Q: What is the target, and where does the binder sit on it?

A: The target is XapR, a DNA-binding transcriptional activator from Escherichia coli, possibly just one domain of it. The site combines a helical face, rich in methionine, with neighbouring loops that carry several glutamates.

Q: Here is the target sequence: MPGSGEWRQNHRTGFTSLRLHESAFLVAMPEEHHLSSFSTVPLEALRDEYFVTMPPVYTDWDFLQRVCQQVGFSPVVIREVNEPQTVLAMVSMGIGITLIADSYAQMNWPGVIFRPLKQRIPADLYCL

And here is the starting design, a 63-residue minibinder: SERRRRRRRRRRLRRRLRNFERALKYFERKLEENGDDEEVKALIAYVKAKMAEIREILRELEQ

Predicted structure:
Amino acid sequence: MPGSGEWRQNHRTGFTSLRLHESAFLVAMPEEHHLSSFSTVPLEALRDEYFVTMPPVYTDWDFLQRVCQQVGFSPVVIREVNEPQTVLAMVSMGIGITLIADSYAQMNWPGVIFRPLKQRIPADLYCL
Amino acid sequence: SERRRRRRRRRRLRRRLRNFERALKYFERKLEENGDDEEVKALIAYVKAKMAEIREILRELEQ
Repeated sequence: MPGSGEWRQNHRTGFTSLRLHESAFLVAMPEEHHLSSFSTVPLEALRDEYFVTMPPVYTDWDFLQRVCQQVGFSPVVIREVNEPQTVLAMVSMGIGITLIADSYAQMNWPGVIFRPLKQRIPADLYCL
Repeated sequence: SERRRRRRRRRRLRRRLRNFERALKYFERKLEENGDDEEVKALIAYVKAKMAEIREILRELEQ
């Protein structure tokens, strides 16, 4: 992926600034999703997508909804499921997309790709 | 060409099928942990139905 080499290296925490100091929400989408053409996804590009989410212990969805509203849309949540693995399984099947803390992206669920957002949304409370 | 487009479509469908198969294994394992999980049962049924649809499309594309 052009422009994403630092991104992939940053997943495992280590010497890079992202791995050492801050975390952010990523877009998790099925491989071959039309938004996969972005290396960095504008948040407003998610306006017509269906979202799968998790309980507040994993993701403060109320906060994420407010951030989306600031760029002019309210995300449509079609399913809430109990844990990150179930969310990624559903994303891999093309049921929807999600916003997920980058620490959970390390699970590397096959059939799911992760992209940073143009608007950085902090996820520090949800780092593992 | 049409042959190239047909080949690309078959590849995408086979990839989707593999993703569904992996998800099915995950959900079946979860059902073994809690045999009364109606949400997981519904997801298993959905996945199996979609896999059957994809297999039928692939069979038709091989003609």

Where do the results come from?

A: Nothing is measured: the structures are computed, and each binding change reflects how a model judges that variant's interface.

Q: How does the starting design engage the target?

A: On the binder's first helix, R12 and R15 meet the target's E31/E32 loop, F20, A23, Y26 and F27 lie along the target helix running through T86, A89 and M93, and K30 pairs with target E83. On the second helix, L43, Y46 and V47 touch target M90, I95 and M93, respectively.

Q: What does the mutant A23L/E39P/Y46R do?

A: It is predicted to be very damaging, and no reliable binding pose emerges. Leucine may crowd the spot where A23 meets target M93, proline can distort the second helix, and arginine puts a charge where Y46 lies against the nonpolar target I95. Any of these could be responsible, and the starting design stays.

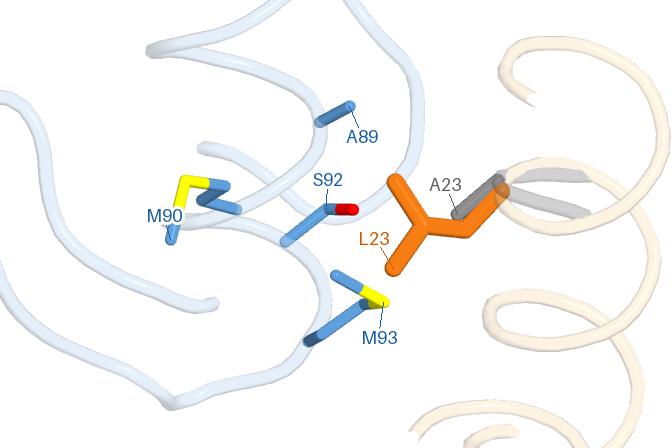
A23L laid onto the earlier design's pose near target A89, M90, S92 and M93, with the old side chain gray, the new one orange and target residues blue. Only one of the repeated predictions is pictured each time, with dashes for its possible hydrogen bonds; the text counts only contacts that most of the models share.

Q: What about R22V/Y26H/L43M?

A: Predicted affinity rises sharply. V22 keeps the arginine's contact with target P110 and adds W109, a nonpolar pairing that suits valine. H26 retains a hydrogen bond to target T86 and packs on Q85 and W109, though it gives up tyrosine's backbone hydrogen bond and A89 contact. Flexible M43 reaches target M93 as well as M90. Better nonpolar packing plausibly explains the gain, and all three substitutions enter the best design so far.

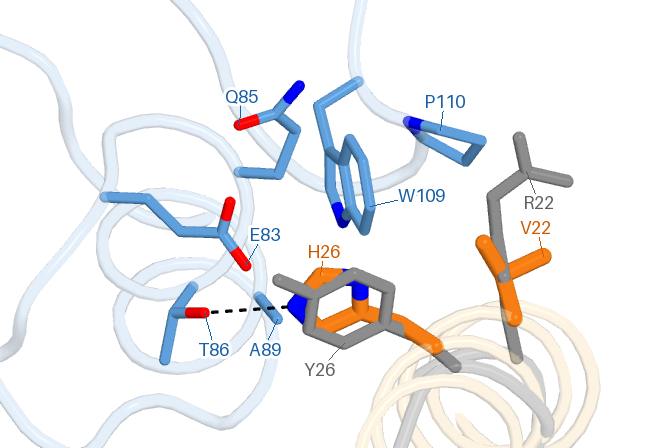
Y26H and R22V near target E83, Q85, T86, A89, W109 and P110.

Q: And N19H/E39F, added to that?

A: This pair is predicted to strengthen binding. On the second helix, E39 has no lasting target contact, whereas F39 lies against target R79, V81 and M90, covering a largely nonpolar patch. H19 stays on target P110 and G111 but loses asparagine's hydrogen bond to E31. The new ring at 39 is the likelier contributor, although the two are not separated. Both are carried forward.

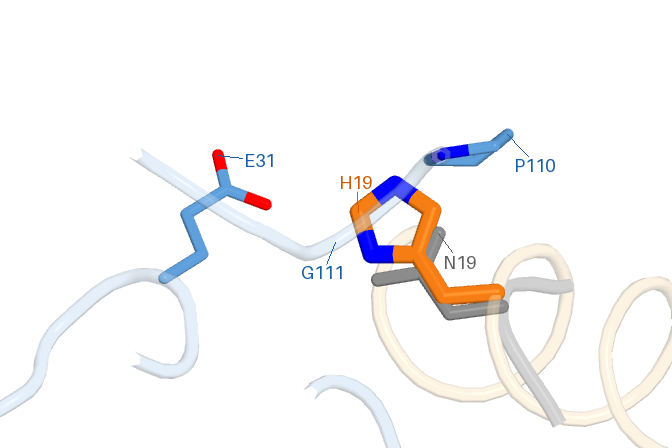
N19H beside target E31, P110 and G111.

Q: How does R12F/K30E/F39I fare?

A: It is predicted to weaken binding severely, leaving no trustworthy pose. The binder's R12 and K30 form salt bridges with target E32 and E83. Phenylalanine cannot do that, and glutamate would repel its partner. Isoleucine may also be too short to cover the F39 patch. None is kept.

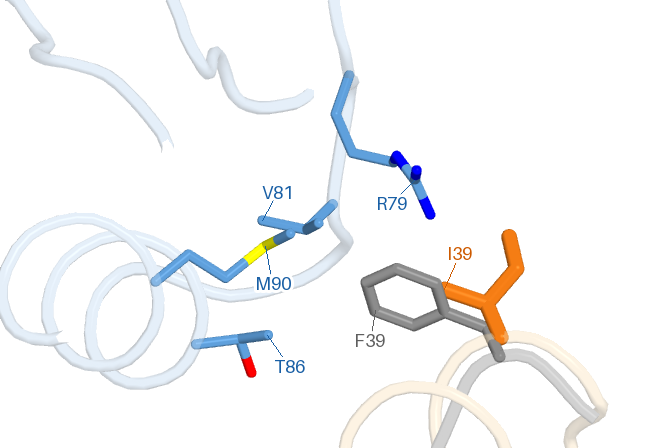
F39I near target R79, V81, T86 and M90.

Q: What happens with R15E/F39Y/Y46L?

A: Predicted affinity falls steeply, so the mutant is dropped. R15 bridges to target E31 and E32, while E15 places a negative charge near E31. Y39 keeps target R79 and M90 but loses V81, and L46 touches target M93 and I95 just as tyrosine does. Charge repulsion is a plausible cause, perhaps compounded by poorer packing at 39.

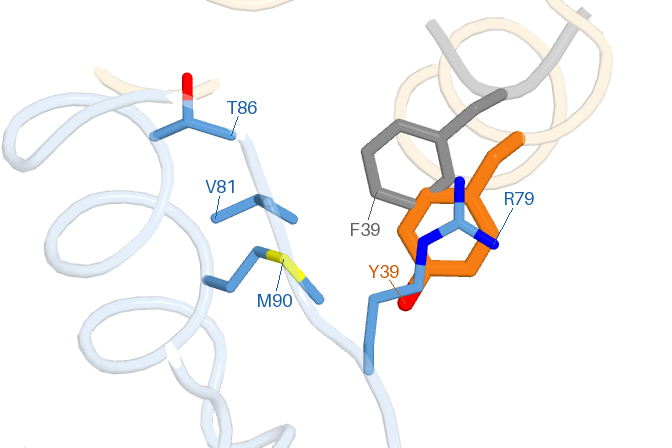
F39Y near target R79, V81, T86 and M90.

Q: And R15K/H19N/A23I?

A: The combination is predicted to diminish binding greatly and is set aside. K15 keeps only the bridge to target E31, and N19 holds target P110 but not G111. I23 adds target A89 and S92 to its M93 contact, yet binder V22, H26 and M43 each lose a partner. The bulkier residue at 23 may be wedging the surfaces apart.

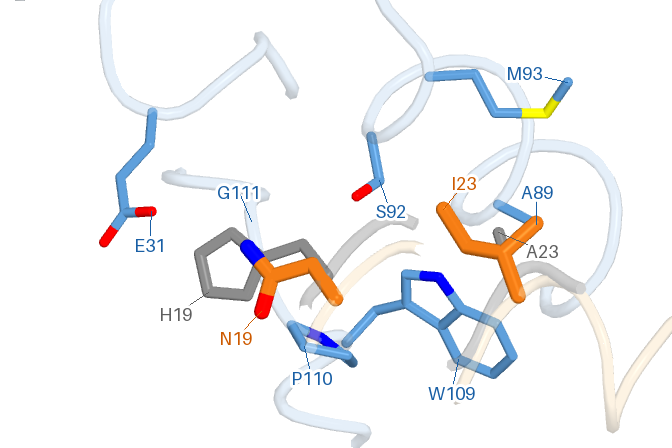
A23I and H19N among target E31, A89, S92, M93, W109, P110 and G111.

Q: What does F27M/M43F do?

A: A large drop in affinity is predicted. F27 spans target T86, A89 and M93, while M27 reaches only T86. F43 adds target A89 and M93 to methionine's M90 and I95, but binder H26 slips off A89. A ring on the second helix apparently cannot replace the one on the first, and neither substitution stays.

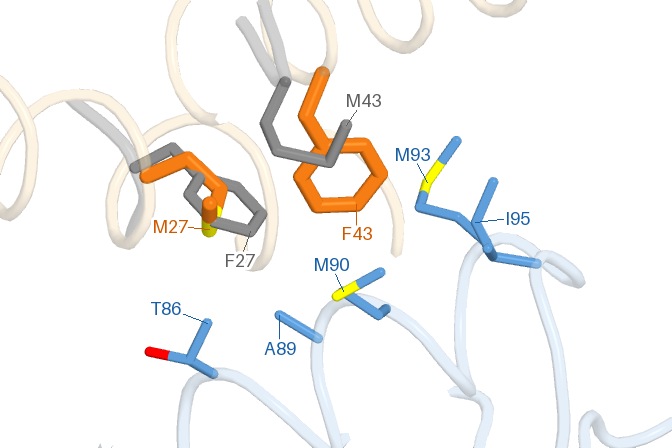
M43F and F27M against target T86, A89, M90, M93 and I95.

Q: How about R15N/K30S?

A: It is predicted to weaken binding and is not adopted. The salt bridges from R15 to target E31 and E32, and from K30 to target E83, all disappear, and neither short, neutral replacement finds a stable partner. This suggests that the bridges contribute, beyond simply avoiding repulsion.

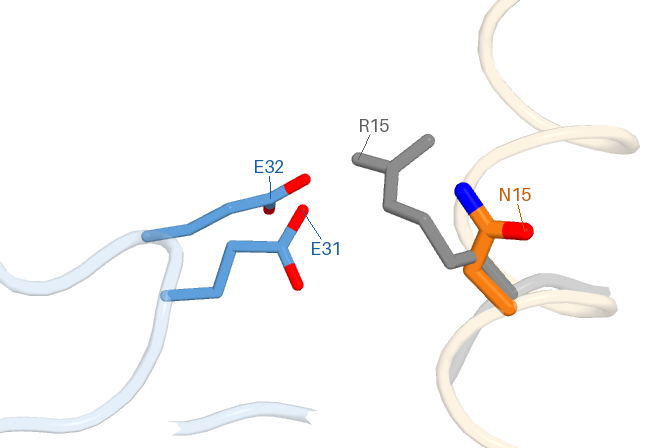
R15N beside target E31 and E32.

Q: What is the result for H19F/H26L/M43R?

A: These are predicted to be highly damaging together, with no dependable pose, and are discarded. Leucine cannot make H26's hydrogen bond to target T86, and arginine brings charge to M43's greasy contact with target M90 and I95. Phenylalanine might also fit poorly where H19 meets target P110 and G111.

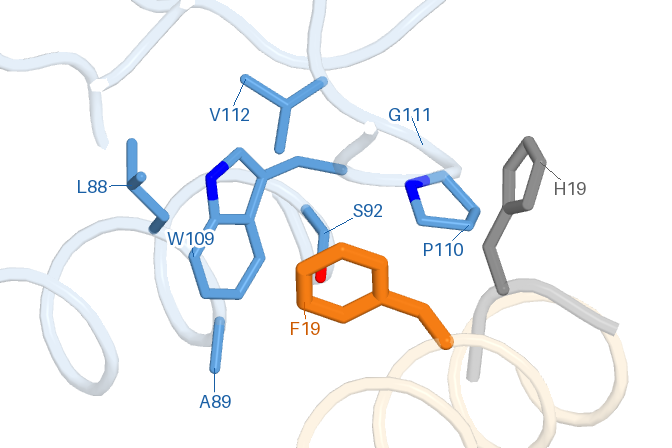
H19F near target L88, A89, S92, W109, P110, G111 and V112.

Q: And for R12H/H19Y/F39Q?

A: Predicted affinity falls heavily, and the binder has no convincing placement. Histidine is shorter than R12 and mostly neutral, so a poor partner for target E32. Tyrosine adds bulk at the target's P110 loop, and polar glutamine replaces the ring on target V81 and M90. The best design so far stands.

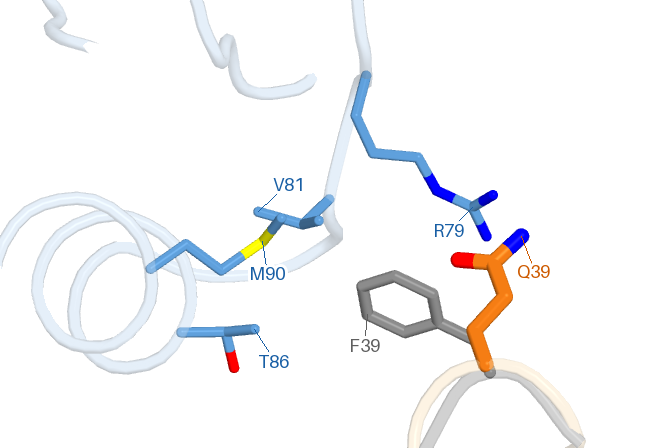
F39Q laid onto the earlier design's pose near target R79, V81, T86 and M90.

Q: What does H26K/K30Y/M43H do?

A: It is predicted to diminish binding markedly and is rejected. The pose changes too: K26 pairs with target D48 and the backbone of target R47, Y30 rests on target Y50 and I78, and H43 on target W61 and V77. These contacts probably reflect the loss of the original fit around target T86, E83 and M90 more than a useful alternative site.

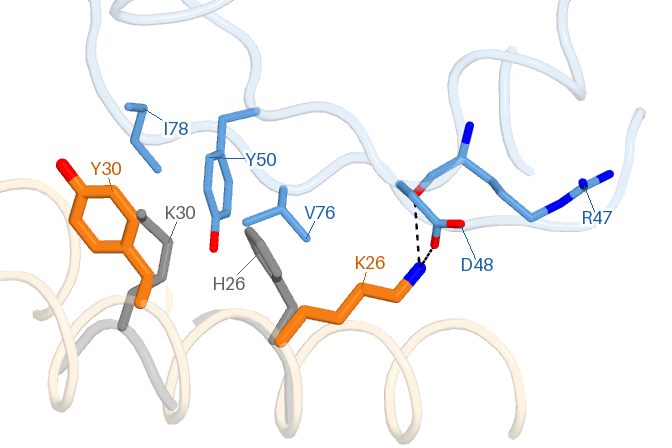
H26K and K30Y, with the old binder laid onto the new pose, near target R47, D48, Y50, V76 and I78.

Q: How does V22L/F39W/Y46F fare?

A: Although each substitution is conservative, the set is predicted to be very damaging and is not retained. L22 keeps target P110 but loses W109, and F46 keeps target I95 but loses M93. W39 holds all of phenylalanine's partners and adds target T86. The larger ring might displace its neighbours, but the contacts do not single out a cause.

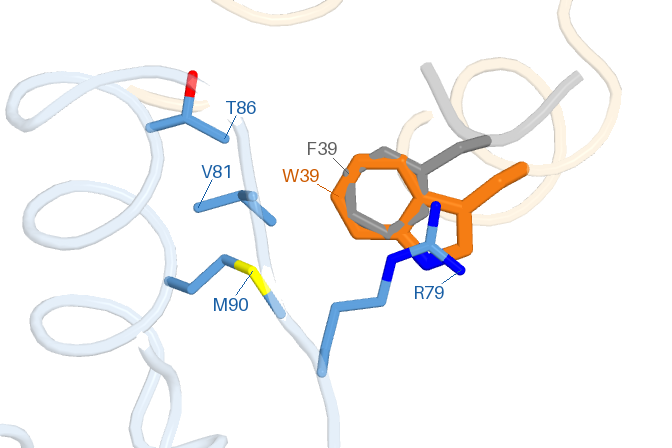
F39W against target R79, V81, T86 and M90.

Q: What about F20Y/F39Q?

A: This mutant is predicted to weaken binding substantially, so it goes no further. Y20 touches target M93 as F20 does, but Q39 leaves target R79, V81 and M90 altogether, and binder Y46 loses M93. Uncovering that patch is the likelier cause, though the extra hydroxyl at 20 may also cost something.

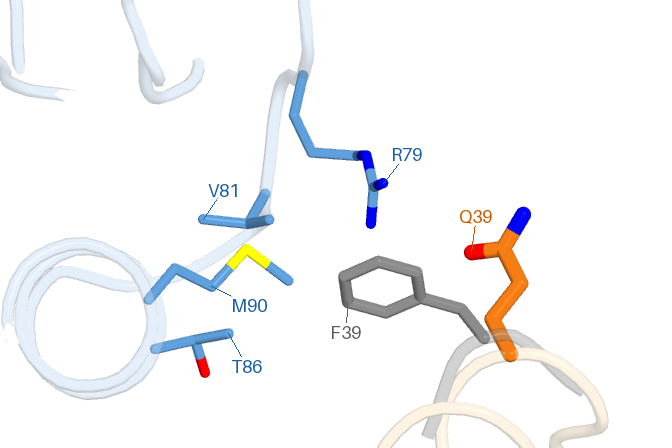
F39Q near target R79, V81, T86 and M90.

Q: And H19Q/K30E/V47I?

A: Predicted affinity falls, and none of the three is kept. Q19 retains histidine's contacts and adds a hydrogen bond to target E31, while I47 stays on target M93. E30 hydrogen-bonds to target T86 but turns the salt bridge with E83 into a meeting of like charges. The new hydrogen bonds seem insufficient to offset that reversal.

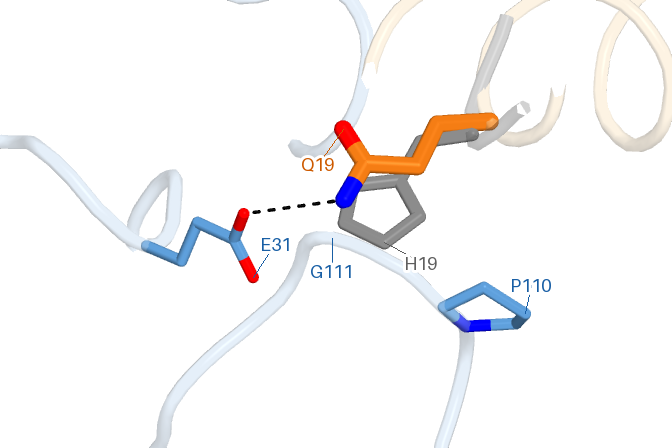
H19Q beside target E31, P110 and G111.

Q: What happens with R12N/F39D?

A: The pair is predicted to diminish binding and is left behind. N12 loses arginine's bridge to target E32. D39 forms no persistent contact, even with the positive target R79 nearby, and binder H26 and Y46 each lose a contact. Why this costs less than the mutants containing F39Q is unclear from the contacts.

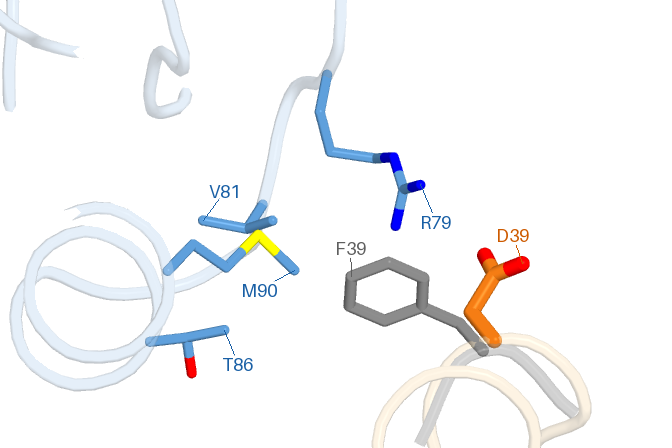
F39D near target R79, V81, T86 and M90.

Q: How about R15I/K30I/F39Y?

A: It is predicted to be strongly damaging, leaving the best design so far unchanged. I15 loses target E31 and E32, I30 trades the bridge to target E83 for packing on T86, and Y39 again misses target V81. Nonpolar side chains appear to be poor replacements opposite these glutamates.

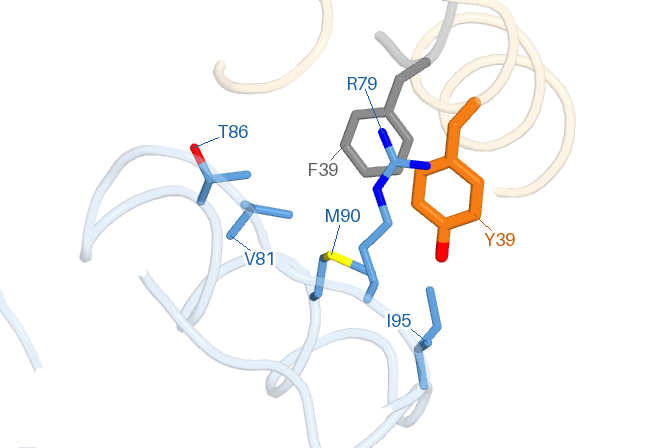
F39Y near target R79, V81, T86, M90 and I95.

Q: What does R15K/K41A/V47A do?

A: It is predicted to boost binding, and all three are carried forward. K15 keeps the bridge to target E31 but not E32, and position 41 has no regular target contact before or after. A47 only grazes target M93, which valine packs against, while binder M43 gains M93 and A23 gains target A89. The smaller residue may let the helices settle closer, and alanine favors helices, but no substitution is isolated. R15K also appears in the weaker R15K/H19N/A23I, which points toward the other two substitutions there.

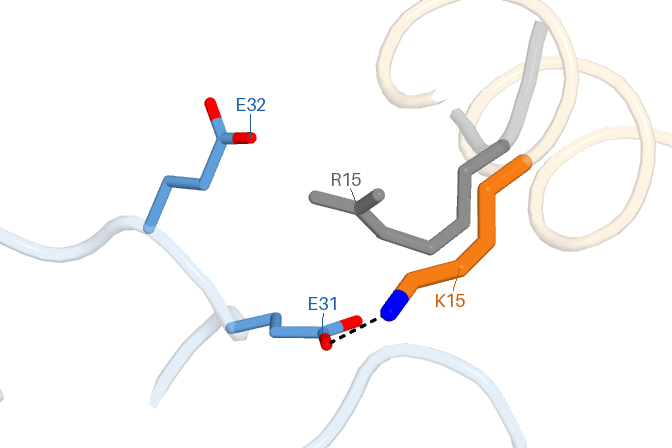
R15K beside target E31 and E32.

Q: And R16K/E21Q/I44V?

A: These are predicted to be tolerated, with essentially no change. None of the three binder positions holds a lasting target contact in either version, and binder M43 loses target M93 without evident cost. With no gain, they are not adopted.

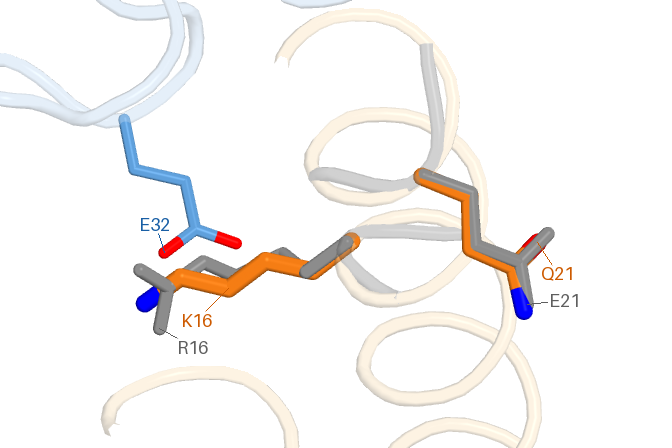
R16K and E21Q, shown with target E32.

Q: Which design is best overall?

A: The one carrying R15K/N19H/R22V/Y26H/E39F/K41A/L43M/V47A. It is predicted to bind much more strongly than the start, with a confidently modelled interface.

Its sequence is: SERRRRRRRRRRLRKRLRHFEVALKHFERKLEENGDDEFVAAMIAYAKAKMAEIREILRELEQ

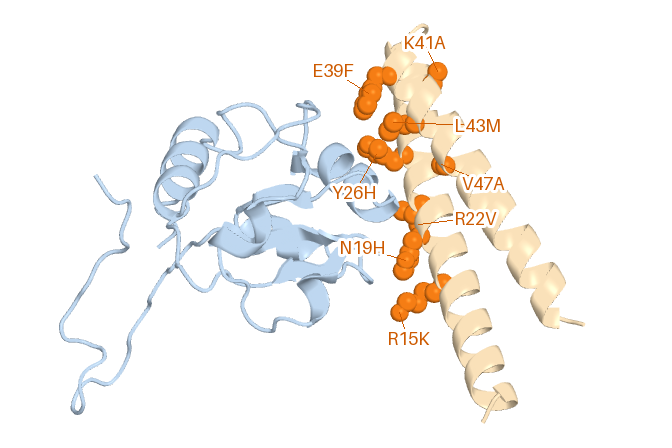
The final complex, with the target pale blue, the binder pale orange and side chains that differ from the start as orange spheres.

Q: So what does this target want from a binder?

A: The predictions favor a closely fitted nonpolar core with positive charges at its edges, though substitutions always come in groups, so individual preferences are inferences. Binder F20, A23, F27, M43 and Y46 cover the target surface around A89, M90, M93 and I95, with small residues favored at 23 and 47. Position 39 suits phenylalanine, against target R79, V81 and M90. H19 and V22 fit the target's W109 to G111 loop, and H26 hydrogen-bonds to target T86. Positions 12, 15 and 30 favor arginine or lysine, facing target E32, E31 and E83.

The things to avoid are neutral or acidic residues opposite those glutamates, charge in the core, extra bulk at 19 or 23, and losing the ring at 27 or 39. Even a larger side chain that touches more of the target can accompany weaker predicted binding.